The target here is the 50S ribosomal protein L17 from a member of the Parcubacteria group, and its surface makes mixed demands. Arginines and lysines (Arg26, Arg40, Arg78, Lys85) call for negative charge. Between them lie greasy patches around Leu20, Leu24 and Ala27, and a stretch from Thr30 to Thr37 that offers backbone hydrogen bonds. A binder has to satisfy all three at once.

Target sequence: MRHRKKRAILDRKSGPRTGLLRSLFRALITYGHITTTTARAKAVRAMAEKALSTASTPTLSHRRILIELTGSPQLVARTIETAKKYEHRNSGYIRIYRRMHRKGDGAQTVTVTLLHN

The binder is an antibody Fv, with residues numbered sequentially along each chain.

Starting heavy and light chains: VH: EVQLQESGPSLVKPSQTLSLTCSVTGDSDSDDLWSWIRKFPGNKLEYMGYILDSETFYYHPSLKSRISITRDTSKNQYYLQLNSVTTEDTATYYCARLPMDYWGQGTSVTVSS VL: DIVLTQSPATLSVTPGDSVSLSCRASQSVGDYLHWYQQKSHESPRLLIKYASQLVSGIPSRFSGSGSGTDFTLSINSVETEDFGMYFCQQGRSPPITFGGGTKLEIK

Modelled complex:
């Protein structure tokens, strides 16, 4: 039993690209913003727009879609609560702000934020 | 179920680099975001930054020129480097998982001649 | 930067009293306001997330209210284990910031 707990969990720890996008979305929903590269920002914006639009009508089928999209029932609950703040909206939940390029590393970073106002 | 432990020197001289390690056990998700926070004498907390990986990280603007947060996924460890420290960097340093539901026990660092 | 101002700085009470701790933000943070407790010689512990959502495992005598700029942490019938520091934290806008804290101490 003890061997199944820790070592087996660590041995199965391998994050696919879907897991990365889910982690970015989790941070965005949890803190209202995340700083990342432009390419990742566009990807998480697309996911967040879909998730928040789906969450605006939280039927059982939509909850199932959200669980599959996000991988987390707790995150689904927060996503639904977040969507309530966008009453009368079907899109435009996300804004991307440009940040200064890091010198020498070439990556352009941006901050993705939820619109609340 | 997730445990975090900070380690590193308790005393650092001014102008040197402070290097701390956060070791994580019990965590099965390598895609979590990890934070460094410090508490100054007088109970003031400062959020220093977070990391997911080399493309997704955040540094507090006041520390941006001096701070580096990195990770080693094979060791499940997260690192803080703070360059050019002064006595004003004396604090207890914590690592925490976003959304800060798990915190390490903290490590006290004094910057002194 | 969003400044969080906590008041009072120190609150002295007798166990059994009910208390309210204030956190005021310099700009609206919506409900992205979280509360932490830190007892002596311990790490901070998340009590309330999103202004009013009690974290699993936290006693029901704790509650949070408010939105926008004015937030309150309430403790009904303070127990001896509740003494310590209380911090609010906002995550709506970078930089992520904490309030200055309220010390809850025995009268």

Every structure and every ranking below is a computed estimate, plausible but never tested at the bench.

In the starting model, the heavy chain covers the target's Gly19 to Arg40 region, while the light chain reaches Arg78, Lys85 and the Ile29 to His33 stretch. Each variant is compared with the parent sequence, the best design up to that point.

## Asp53 and Tyr50

What happens if heavy Asp53 in CDR-H2 becomes proline (D53P) and light Tyr50 in CDR-L2 becomes phenylalanine (Y50F)? The variant is a much poorer predicted binder, so the parent sequence stands. In the parent, Asp53 forms a salt bridge with the target's Arg40, and the Tyr50 side chain hydrogen-bonds to the backbone of Thr30 while resting on Arg78. The model can't place either new residue with confidence. Proline has no charge for Arg40 and phenylalanine no hydroxyl for Thr30, which probably matters, though the two effects can't be separated.

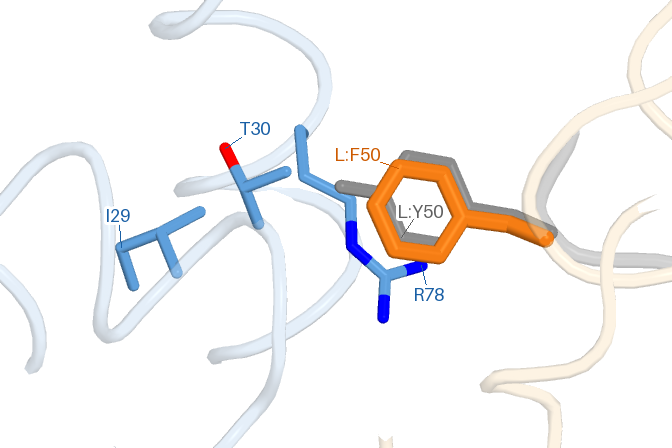
Light Y50F, with the old side chain in gray, the new one in orange and the target's Ile29, Thr30 and Arg78 in blue. Each close-up shows one of several predicted models, with close polar atoms joined by dashes; the text counts only contacts that most of the models share.

## Leu33 and Leu98

Can heavy Leu33 in CDR-H1 turn into arginine (L33R) while heavy Leu98 in CDR-H3 turns into tyrosine (L98Y)? This pair makes a far poorer predicted binder, and neither edit is kept. Leu33 normally sits against the target's Ser23 and Ala27, and Leu98 against Tyr31. The new contacts can't be read reliably. A likely problem is arginine's charge, placed where a greasy side chain had been, close to the target's own Arg26.

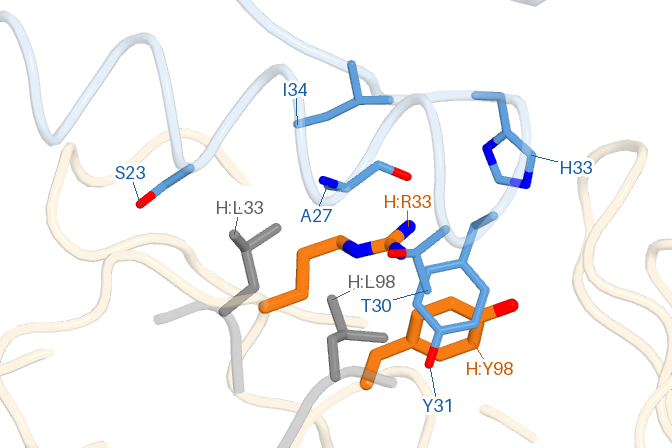
Heavy L33R and L98Y laid onto the earlier design's pose, near the target's Ser23, Ala27, Tyr31 and Ile34.

## Ser28 and Asp29

Do heavy S28T and D29N, both in CDR-H1, change anything? Hardly: the variant is predicted to bind about as well as the parent sequence, which is retained. Ser28 has no lasting contact with the target before or after the edit. Asp29 only grazes the target's Arg26, and asparagine loses even that. Residues this loosely engaged probably have little to lose.

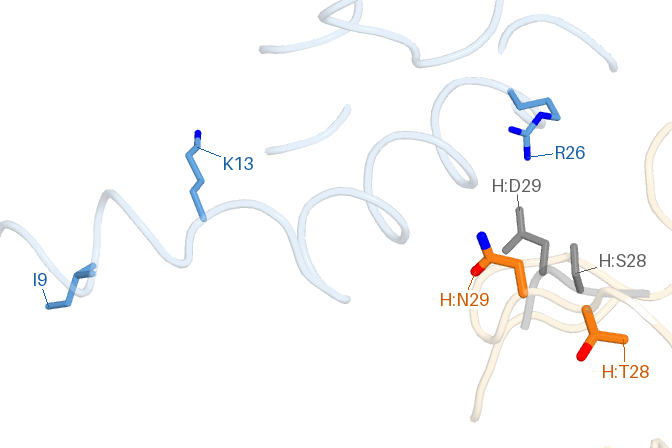
Heavy S28T and D29N, with the target's Ile9, Lys13 and Arg26.

## Asp32 and Tyr50

What if heavy Asp32 in CDR-H1 has its charge reversed (D32R) and light Tyr50 becomes threonine (Y50T)? The result is a poorer predicted binder, and the parent sequence carries on. Asp32 pairs with the target's Arg26 in a salt bridge, and Tyr50 has the Thr30 and Arg78 contacts described earlier. The modelled positions of the replacements are too uncertain to interpret. Putting arginine opposite arginine should repel rather than attract, but threonine may share the blame.

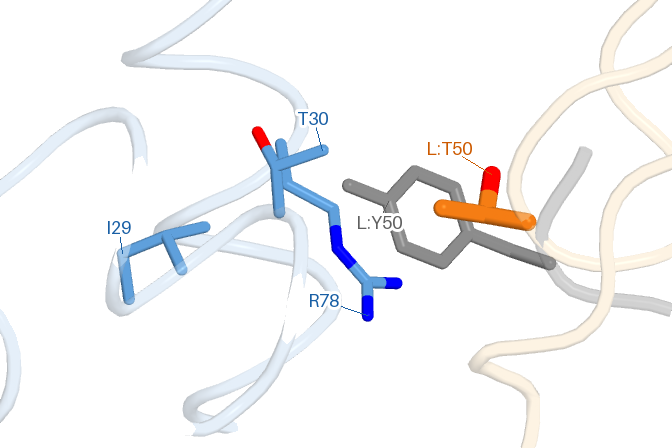
Light Y50T, beside the target's Ile29, Thr30 and Arg78.

## Leu33 and Thr56

How does L33R fare when its partner is heavy T56N, in CDR-H2? As a predicted binder, this variant is far poorer than the parent sequence, which remains in place. Thr56 touches the target's Leu24, Ile34 and Thr36, and its side chain hydrogen-bonds to Thr36 and Arg40. No trustworthy placement emerges for either new residue. Arginine at position 33 again looks ill-suited to a greasy spot, while the share due to asparagine stays unknown.

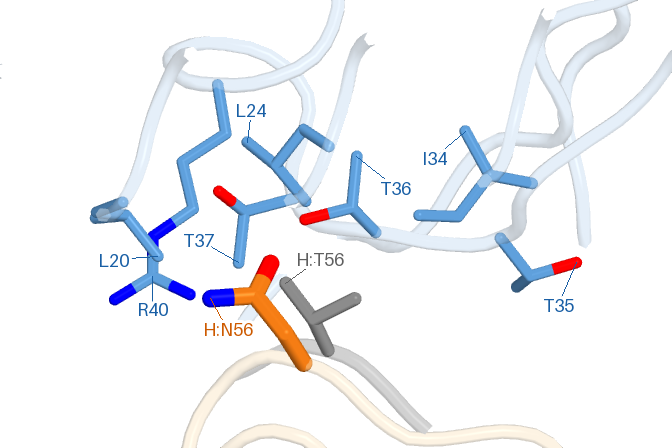
Heavy T56N laid onto the earlier design's pose, among the target's Leu24, Ile34, Thr36 and Arg40.

## Glu55 and Tyr32

Does the interface accept heavy Glu55 in CDR-H2 as glutamine (E55Q) together with light Tyr32 in CDR-L1 as aspartate (Y32D)? It becomes a much poorer predicted binder, and both edits are dropped. Glu55 lies against the target's Thr37 and Arg40 and forms a salt bridge with Arg40. Tyr32 covers Thr30, Tyr31 and Gly32, and its side chain hydrogen-bonds to Arg78 and to the backbone of Ile29. The replacements have no dependable pose. The likely cost is a lost charge on one side and a lost aromatic ring on the other.

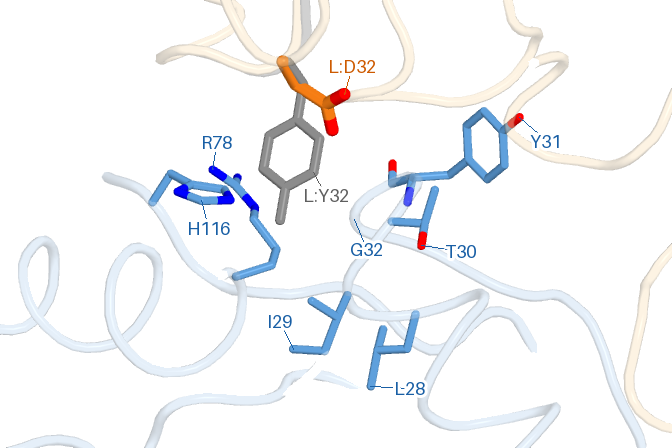
Light Y32D laid onto the earlier design's pose, with the target's Ile29, Thr30, Tyr31, Gly32 and Arg78.

## Asp31 and Gly91

What do two small light-chain edits do, D31E in CDR-L1 and G91S in CDR-L3? Together they give a far poorer predicted binder, so the parent sequence is unchanged. Light Asp31 forms salt bridges with the target's Arg78 and Lys85, and the backbone of Gly91 hydrogen-bonds to His33. Glutamate keeps the negative charge and serine is only slightly larger than glycine, so the size of the drop is surprising. With neither residue confidently placed, the contacts don't explain it.

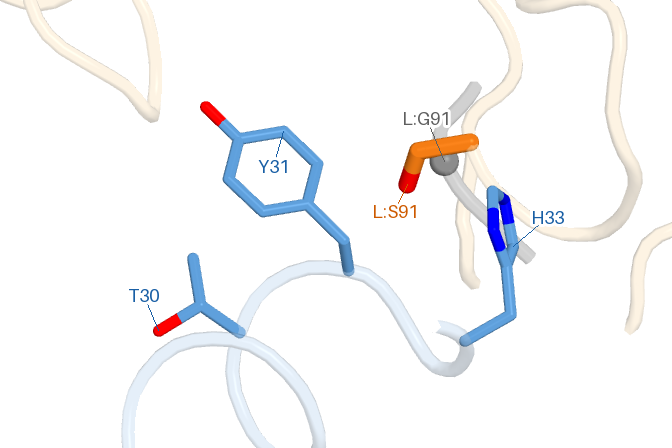
Light G91S, facing the target's Thr30, Tyr31 and His33.

## Tyr32 and Tyr50

Can other ring-bearing residues replace the two light-chain tyrosines, as Y32H and Y50W? By prediction this is a far poorer binder, and the tyrosines stay. They are the residues that reach the target's Ile29 to Gly32 stretch and Arg78. The model is unsure where histidine and tryptophan go. Both lack tyrosine's phenol group, so a ring alone is perhaps not enough here.

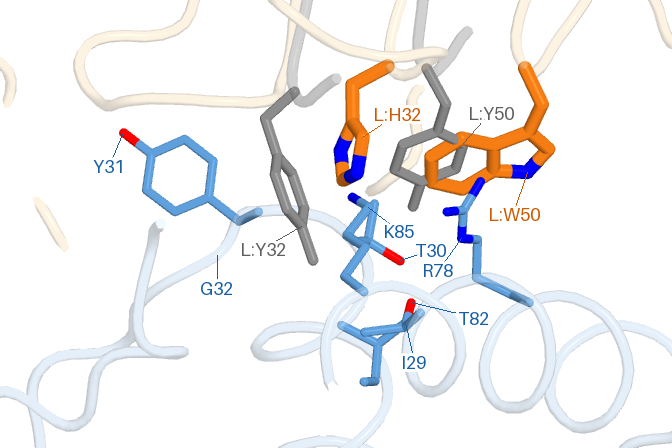
Light Y32H and Y50W, around the target's Ile29, Thr30, Tyr31 and Arg78.

## Ser28 and Arg92

Does it matter if light Ser28 in CDR-L1 becomes threonine (S28T) and light Arg92 in CDR-L3 becomes lysine (R92K)? The variant and the parent sequence are near equals as predicted binders, and the parent is kept. Position 28 touches nothing steadily in either version. Lysine rests on the target's His116 just as arginine does, and light Tyr32 gains contact with Ile29. Like charge and similar length probably make this an easy exchange.

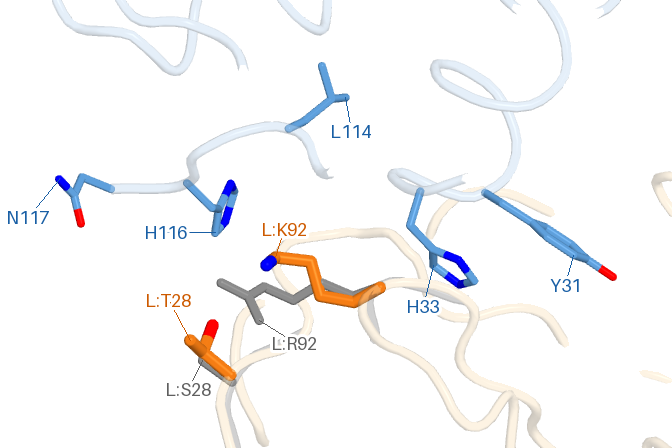
Light S28T and R92K, near the target's His33, Leu114, His116 and Asn117.

## Leu98 and Pro99

What if the tip of CDR-H3 is rewritten, with heavy Leu98 as glutamine (L98Q) and heavy Pro99 as leucine (P99L)? This is a better predicted binder, and it becomes the new parent sequence. Before, both residues simply leaned on the target's Tyr31, with Pro99 also touching Thr30. Now the backbones of Gln98 and Leu99 each hydrogen-bond to Tyr31, and Leu99 keeps its hold on Thr30. Losing proline, which restricts backbone hydrogen bonding, may help. Heavy Lys64 also no longer sits near the like-charged Arg99 of the target. The two edits can't be credited separately.

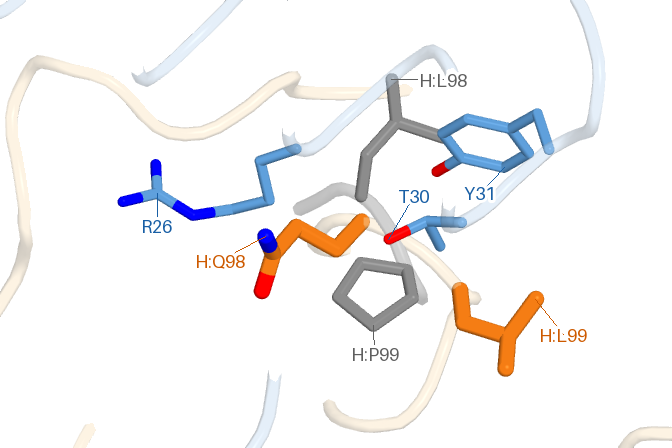
Heavy L98Q and P99L, against the target's Arg26, Thr30 and Tyr31.

## Phe57 and Ile96

How does the new parent respond to heavy F57S in CDR-H2 and light I96F in CDR-L3? It turns into a much poorer predicted binder, and the edits go no further. Yet in this parent Phe57 makes only marginal contact with the target's Thr35, and Ile96 with His33. Neither new side chain is confidently positioned. Such slight contacts don't account for so large a loss.

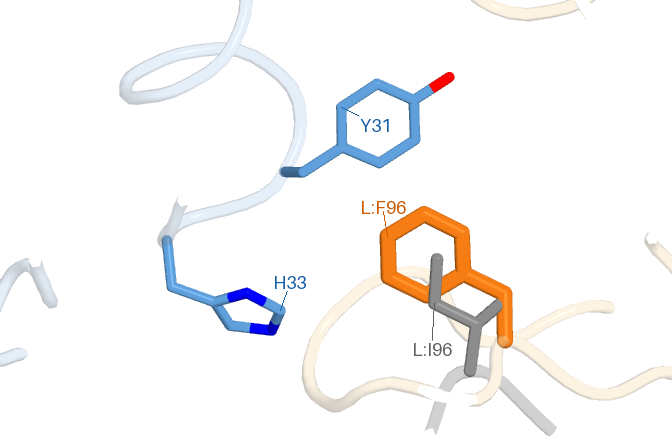
Light I96F, with the target's Tyr31 and His33.

## Leu99 and Val29

Does the shape of the greasy side chain matter in heavy L99I, tried alongside light V29I in CDR-L1? Predicted binding is essentially level, and the parent sequence keeps leucine. Isoleucine at 99 still touches the target's Thr30, adds contact with Tyr31 and preserves the backbone hydrogen bond to Tyr31. Light position 29 has no steady contact either way, while light Arg92 picks up a hydrogen bond to Thr113. Leucine and isoleucine are alike in size and greasiness, which fits the tie.

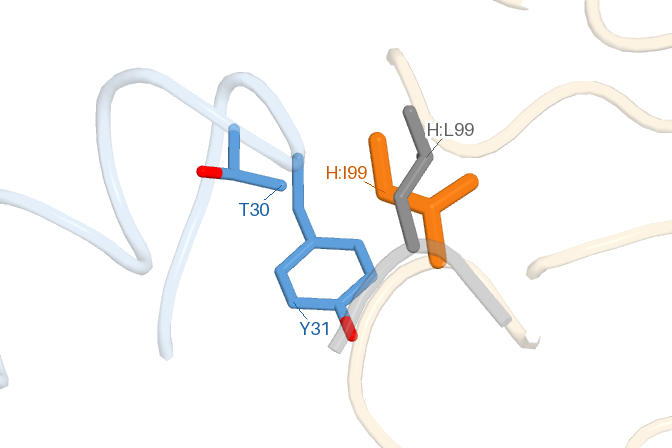
Heavy L99I, beside the target's Thr30 and Tyr31.

## Asp31 in both chains

What happens when both residues numbered 31 lose their charge, as heavy D31Q and light D31S? The variant is a poorer predicted binder, and the aspartates remain. On the heavy side, glutamine actually gains: its side chain hydrogen-bonds to the target's Ser23 and its backbone to Arg26. On the light side, salt bridges to Arg78 and Lys85 shrink to one hydrogen bond with Lys85. Light Tyr32 also loses its hydrogen bond to Arg78, and heavy Thr56 its contact with Ile34. The lost light-chain charge is the likelier culprit, though the edits came together.

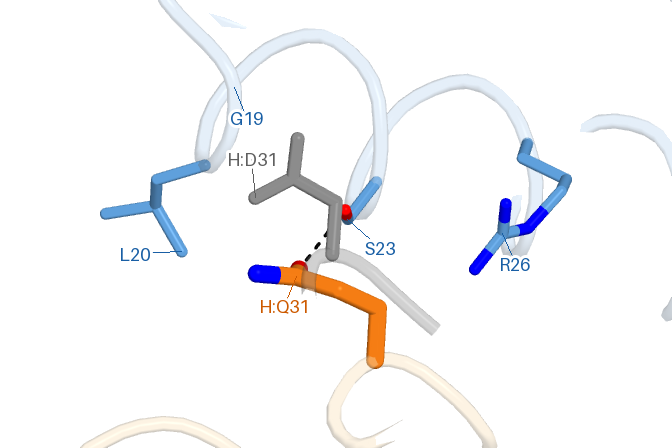
Heavy D31Q, near the target's Gly19, Leu20, Ser23 and Arg26.

## Tyr50 and Asp53

Could CDR-H2 work with heavy Tyr50 as arginine (Y50R) and heavy Asp53 as leucine (D53L)? It ends up a far poorer predicted binder, leaving the parent sequence as it was. The Tyr50 side chain hydrogen-bonds to the backbone of the target's Thr35, and Asp53 holds Arg40 in a salt bridge. The replacements can't be located with confidence. Leucine has no charge to offer Arg40, a plausible part of the loss.

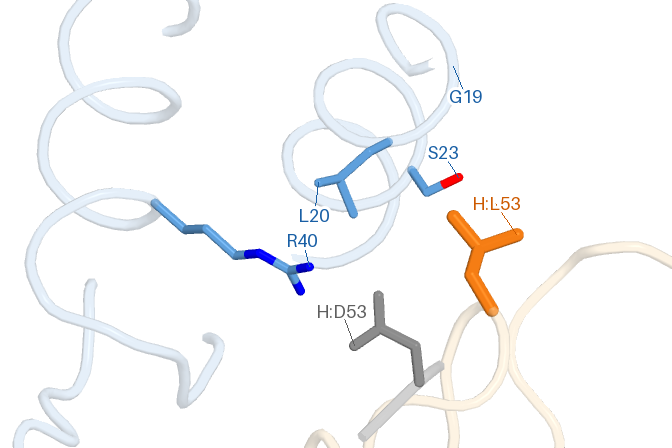
Heavy D53L laid onto the earlier design's pose, with the target's Gly19, Leu20, Ser23 and Arg40.

## Pro94 and Pro95

Are the two CDR-L3 prolines needed, or will light P94R and P95A do? The variant is no better and no worse as a predicted binder, so the prolines stay. Arginine at 94 leaves the target's His33 and settles on Thr111, while position 95 is out of steady contact throughout. The backbone of light Ser93 gains a hydrogen bond to His33, and light Tyr32 loses one to Arg78. These gains and losses may roughly cancel.

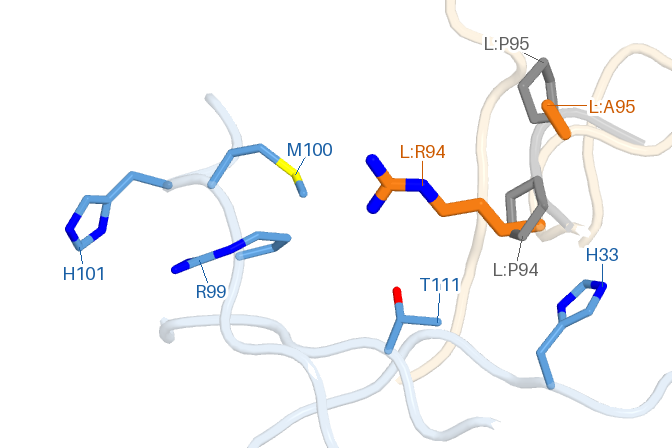
Light P94R and P95A, around the target's His33, Arg99 and Thr111.

## Asp31 and Gly91

What if heavy Asp31 becomes leucine (D31L) and light Gly91 becomes threonine (G91T)? Here is a better predicted binder, and both edits pass into the parent sequence. Leu31 now lies on the target's Gly19, and its backbone still hydrogen-bonds to Ser23. Thr91 keeps the backbone hydrogen bond to His33, touches Tyr31, and adds a side-chain hydrogen bond to the backbone of Tyr31. Glycine has no side chain to do this, so the added contacts may contribute, but neither edit can claim the gain alone.

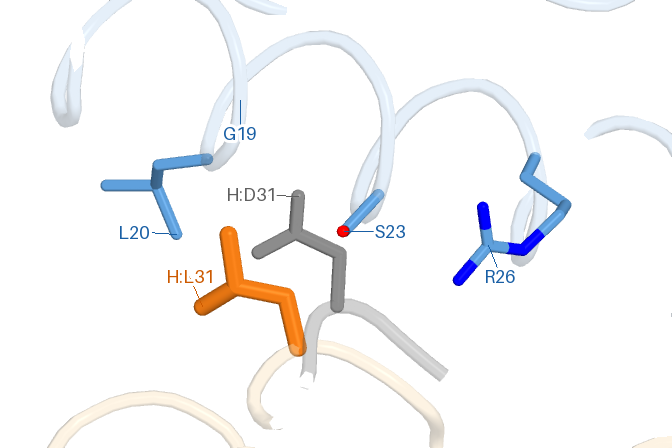
Heavy D31L, with the target's Gly19, Leu20, Ser23 and Arg26.

## Tyr50 and Ser93

Can heavy Tyr50 shrink to valine (Y50V) while light Ser93 in CDR-L3 grows to arginine (S93R)? The model ranks this a far poorer binder, and the parent sequence holds. Tyr50 had touched the target's Tyr31 and hydrogen-bonded to the backbone of Thr35; Val50 has no steady contact. Position 93 only brushes His33 before and after. On the light chain, Tyr32 loses its hydrogen bond to the backbone of Ile29, Gln53 its bond to Glu81, and Ile96 its contact with His33. Valine is smaller and can't hydrogen-bond through its side chain, which probably explains part of the drop.

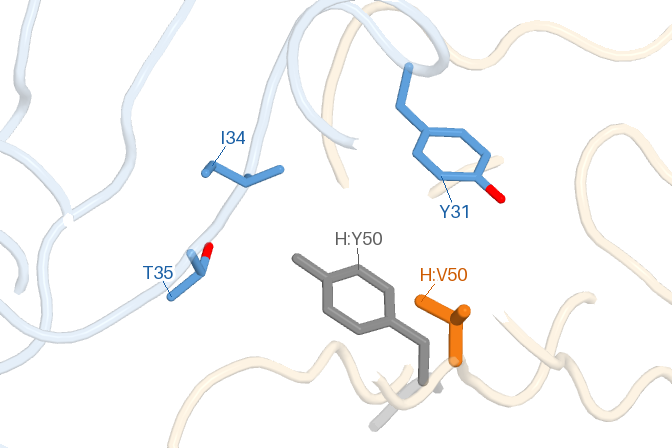
Heavy Y50V, facing the target's Tyr31, Ile34 and Thr35.

## Gly30 and Ile96

What do light G30S in CDR-L1 and light I96L in CDR-L3 bring? Together they make a better predicted binder, and both are carried forward. Ser30 gains a hydrogen bond to the target's Lys85, where glycine had no steady contact. Leu96 touches less than isoleucine did, only skimming His33. Light Tyr32 gives up its hydrogen bonds to Arg78 and the backbone of Ile29 for one to His116, and the Arg92 side chain now hydrogen-bonds to the backbone of His116. Serine's polar side chain may help, but the rearrangement around it clouds the credit.

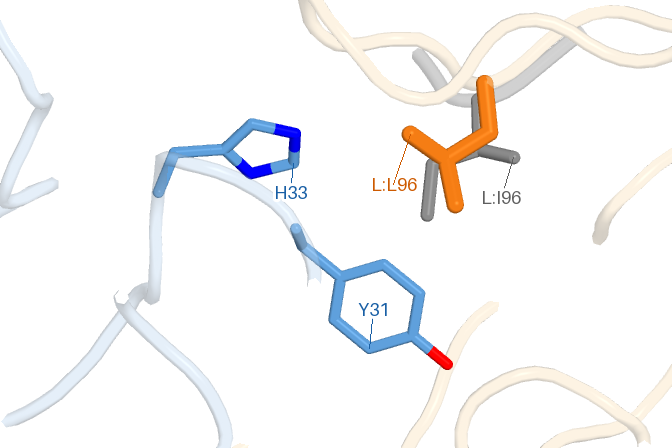
Light I96L, beside the target's Tyr31 and His33.

## The final design

This last variant is the overall best, and a far better predicted binder than the starting design. It carries heavy D31L, L98Q and P99L, and light G30S, G91T and I96L.

Final heavy and light chains: VH: EVQLQESGPSLVKPSQTLSLTCSVTGDSDSLDLWSWIRKFPGNKLEYMGYILDSETFYYHPSLKSRISITRDTSKNQYYLQLNSVTTEDTATYYCARQLMDYWGQGTSVTVSS VL: DIVLTQSPATLSVTPGDSVSLSCRASQSVSDYLHWYQQKSHESPRLLIKYASQLVSGIPSRFSGSGSGTDFTLSINSVETEDFGMYFCQQTRSPPLTFGGGTKLEIK

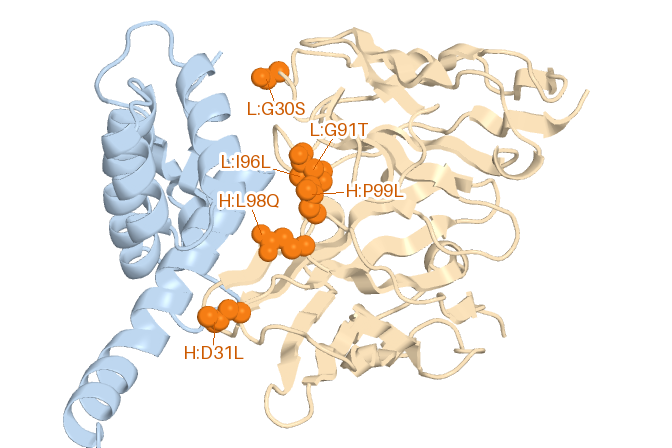
The whole final complex, with the target in pale blue, the binder in pale orange and the side chains that differ from the start as orange spheres.

## What this target wants from a binder

The predictions favor negative charge facing the target's basic residues. In the final model, heavy Asp32 pairs with Arg26, heavy Asp53 and Glu55 with Arg40, and light Asp31 with Arg78 and Lys85. Every variant that alters one of them ranks lower, although each also carries a second edit. Even glutamate for light Asp31 comes in a losing pair, so charge alone may not suffice there.

They also favor keeping three tyrosines: heavy Tyr50, light Tyr32 and light Tyr50. Every replacement tried belongs to a poorer predicted binder, again always in company. Heavy Leu33 is best left greasy, since arginine there fails with two different partners. Heavy Thr56 is worth keeping for its many contacts, though its one test was shared.

CDR-H3 seems to suit a leucine or isoleucine at 99, beside a glutamine at 98, with backbone hydrogen bonds to the target's Tyr31. At heavy 31, leucine appears in a winning pair and glutamine in a losing one. At light 91, threonine wins in one pair and serine loses in another, so neither position yields a firm rule. Light 96 accepts leucine, while phenylalanine belongs to a losing pair.

There is freedom at heavy 28 and 29 and at light 28, 29, 92, 94 and 95, where the edits tried barely move the prediction. The things to avoid are positive charge near Arg26, and trading away the acids or tyrosines that already hold the target.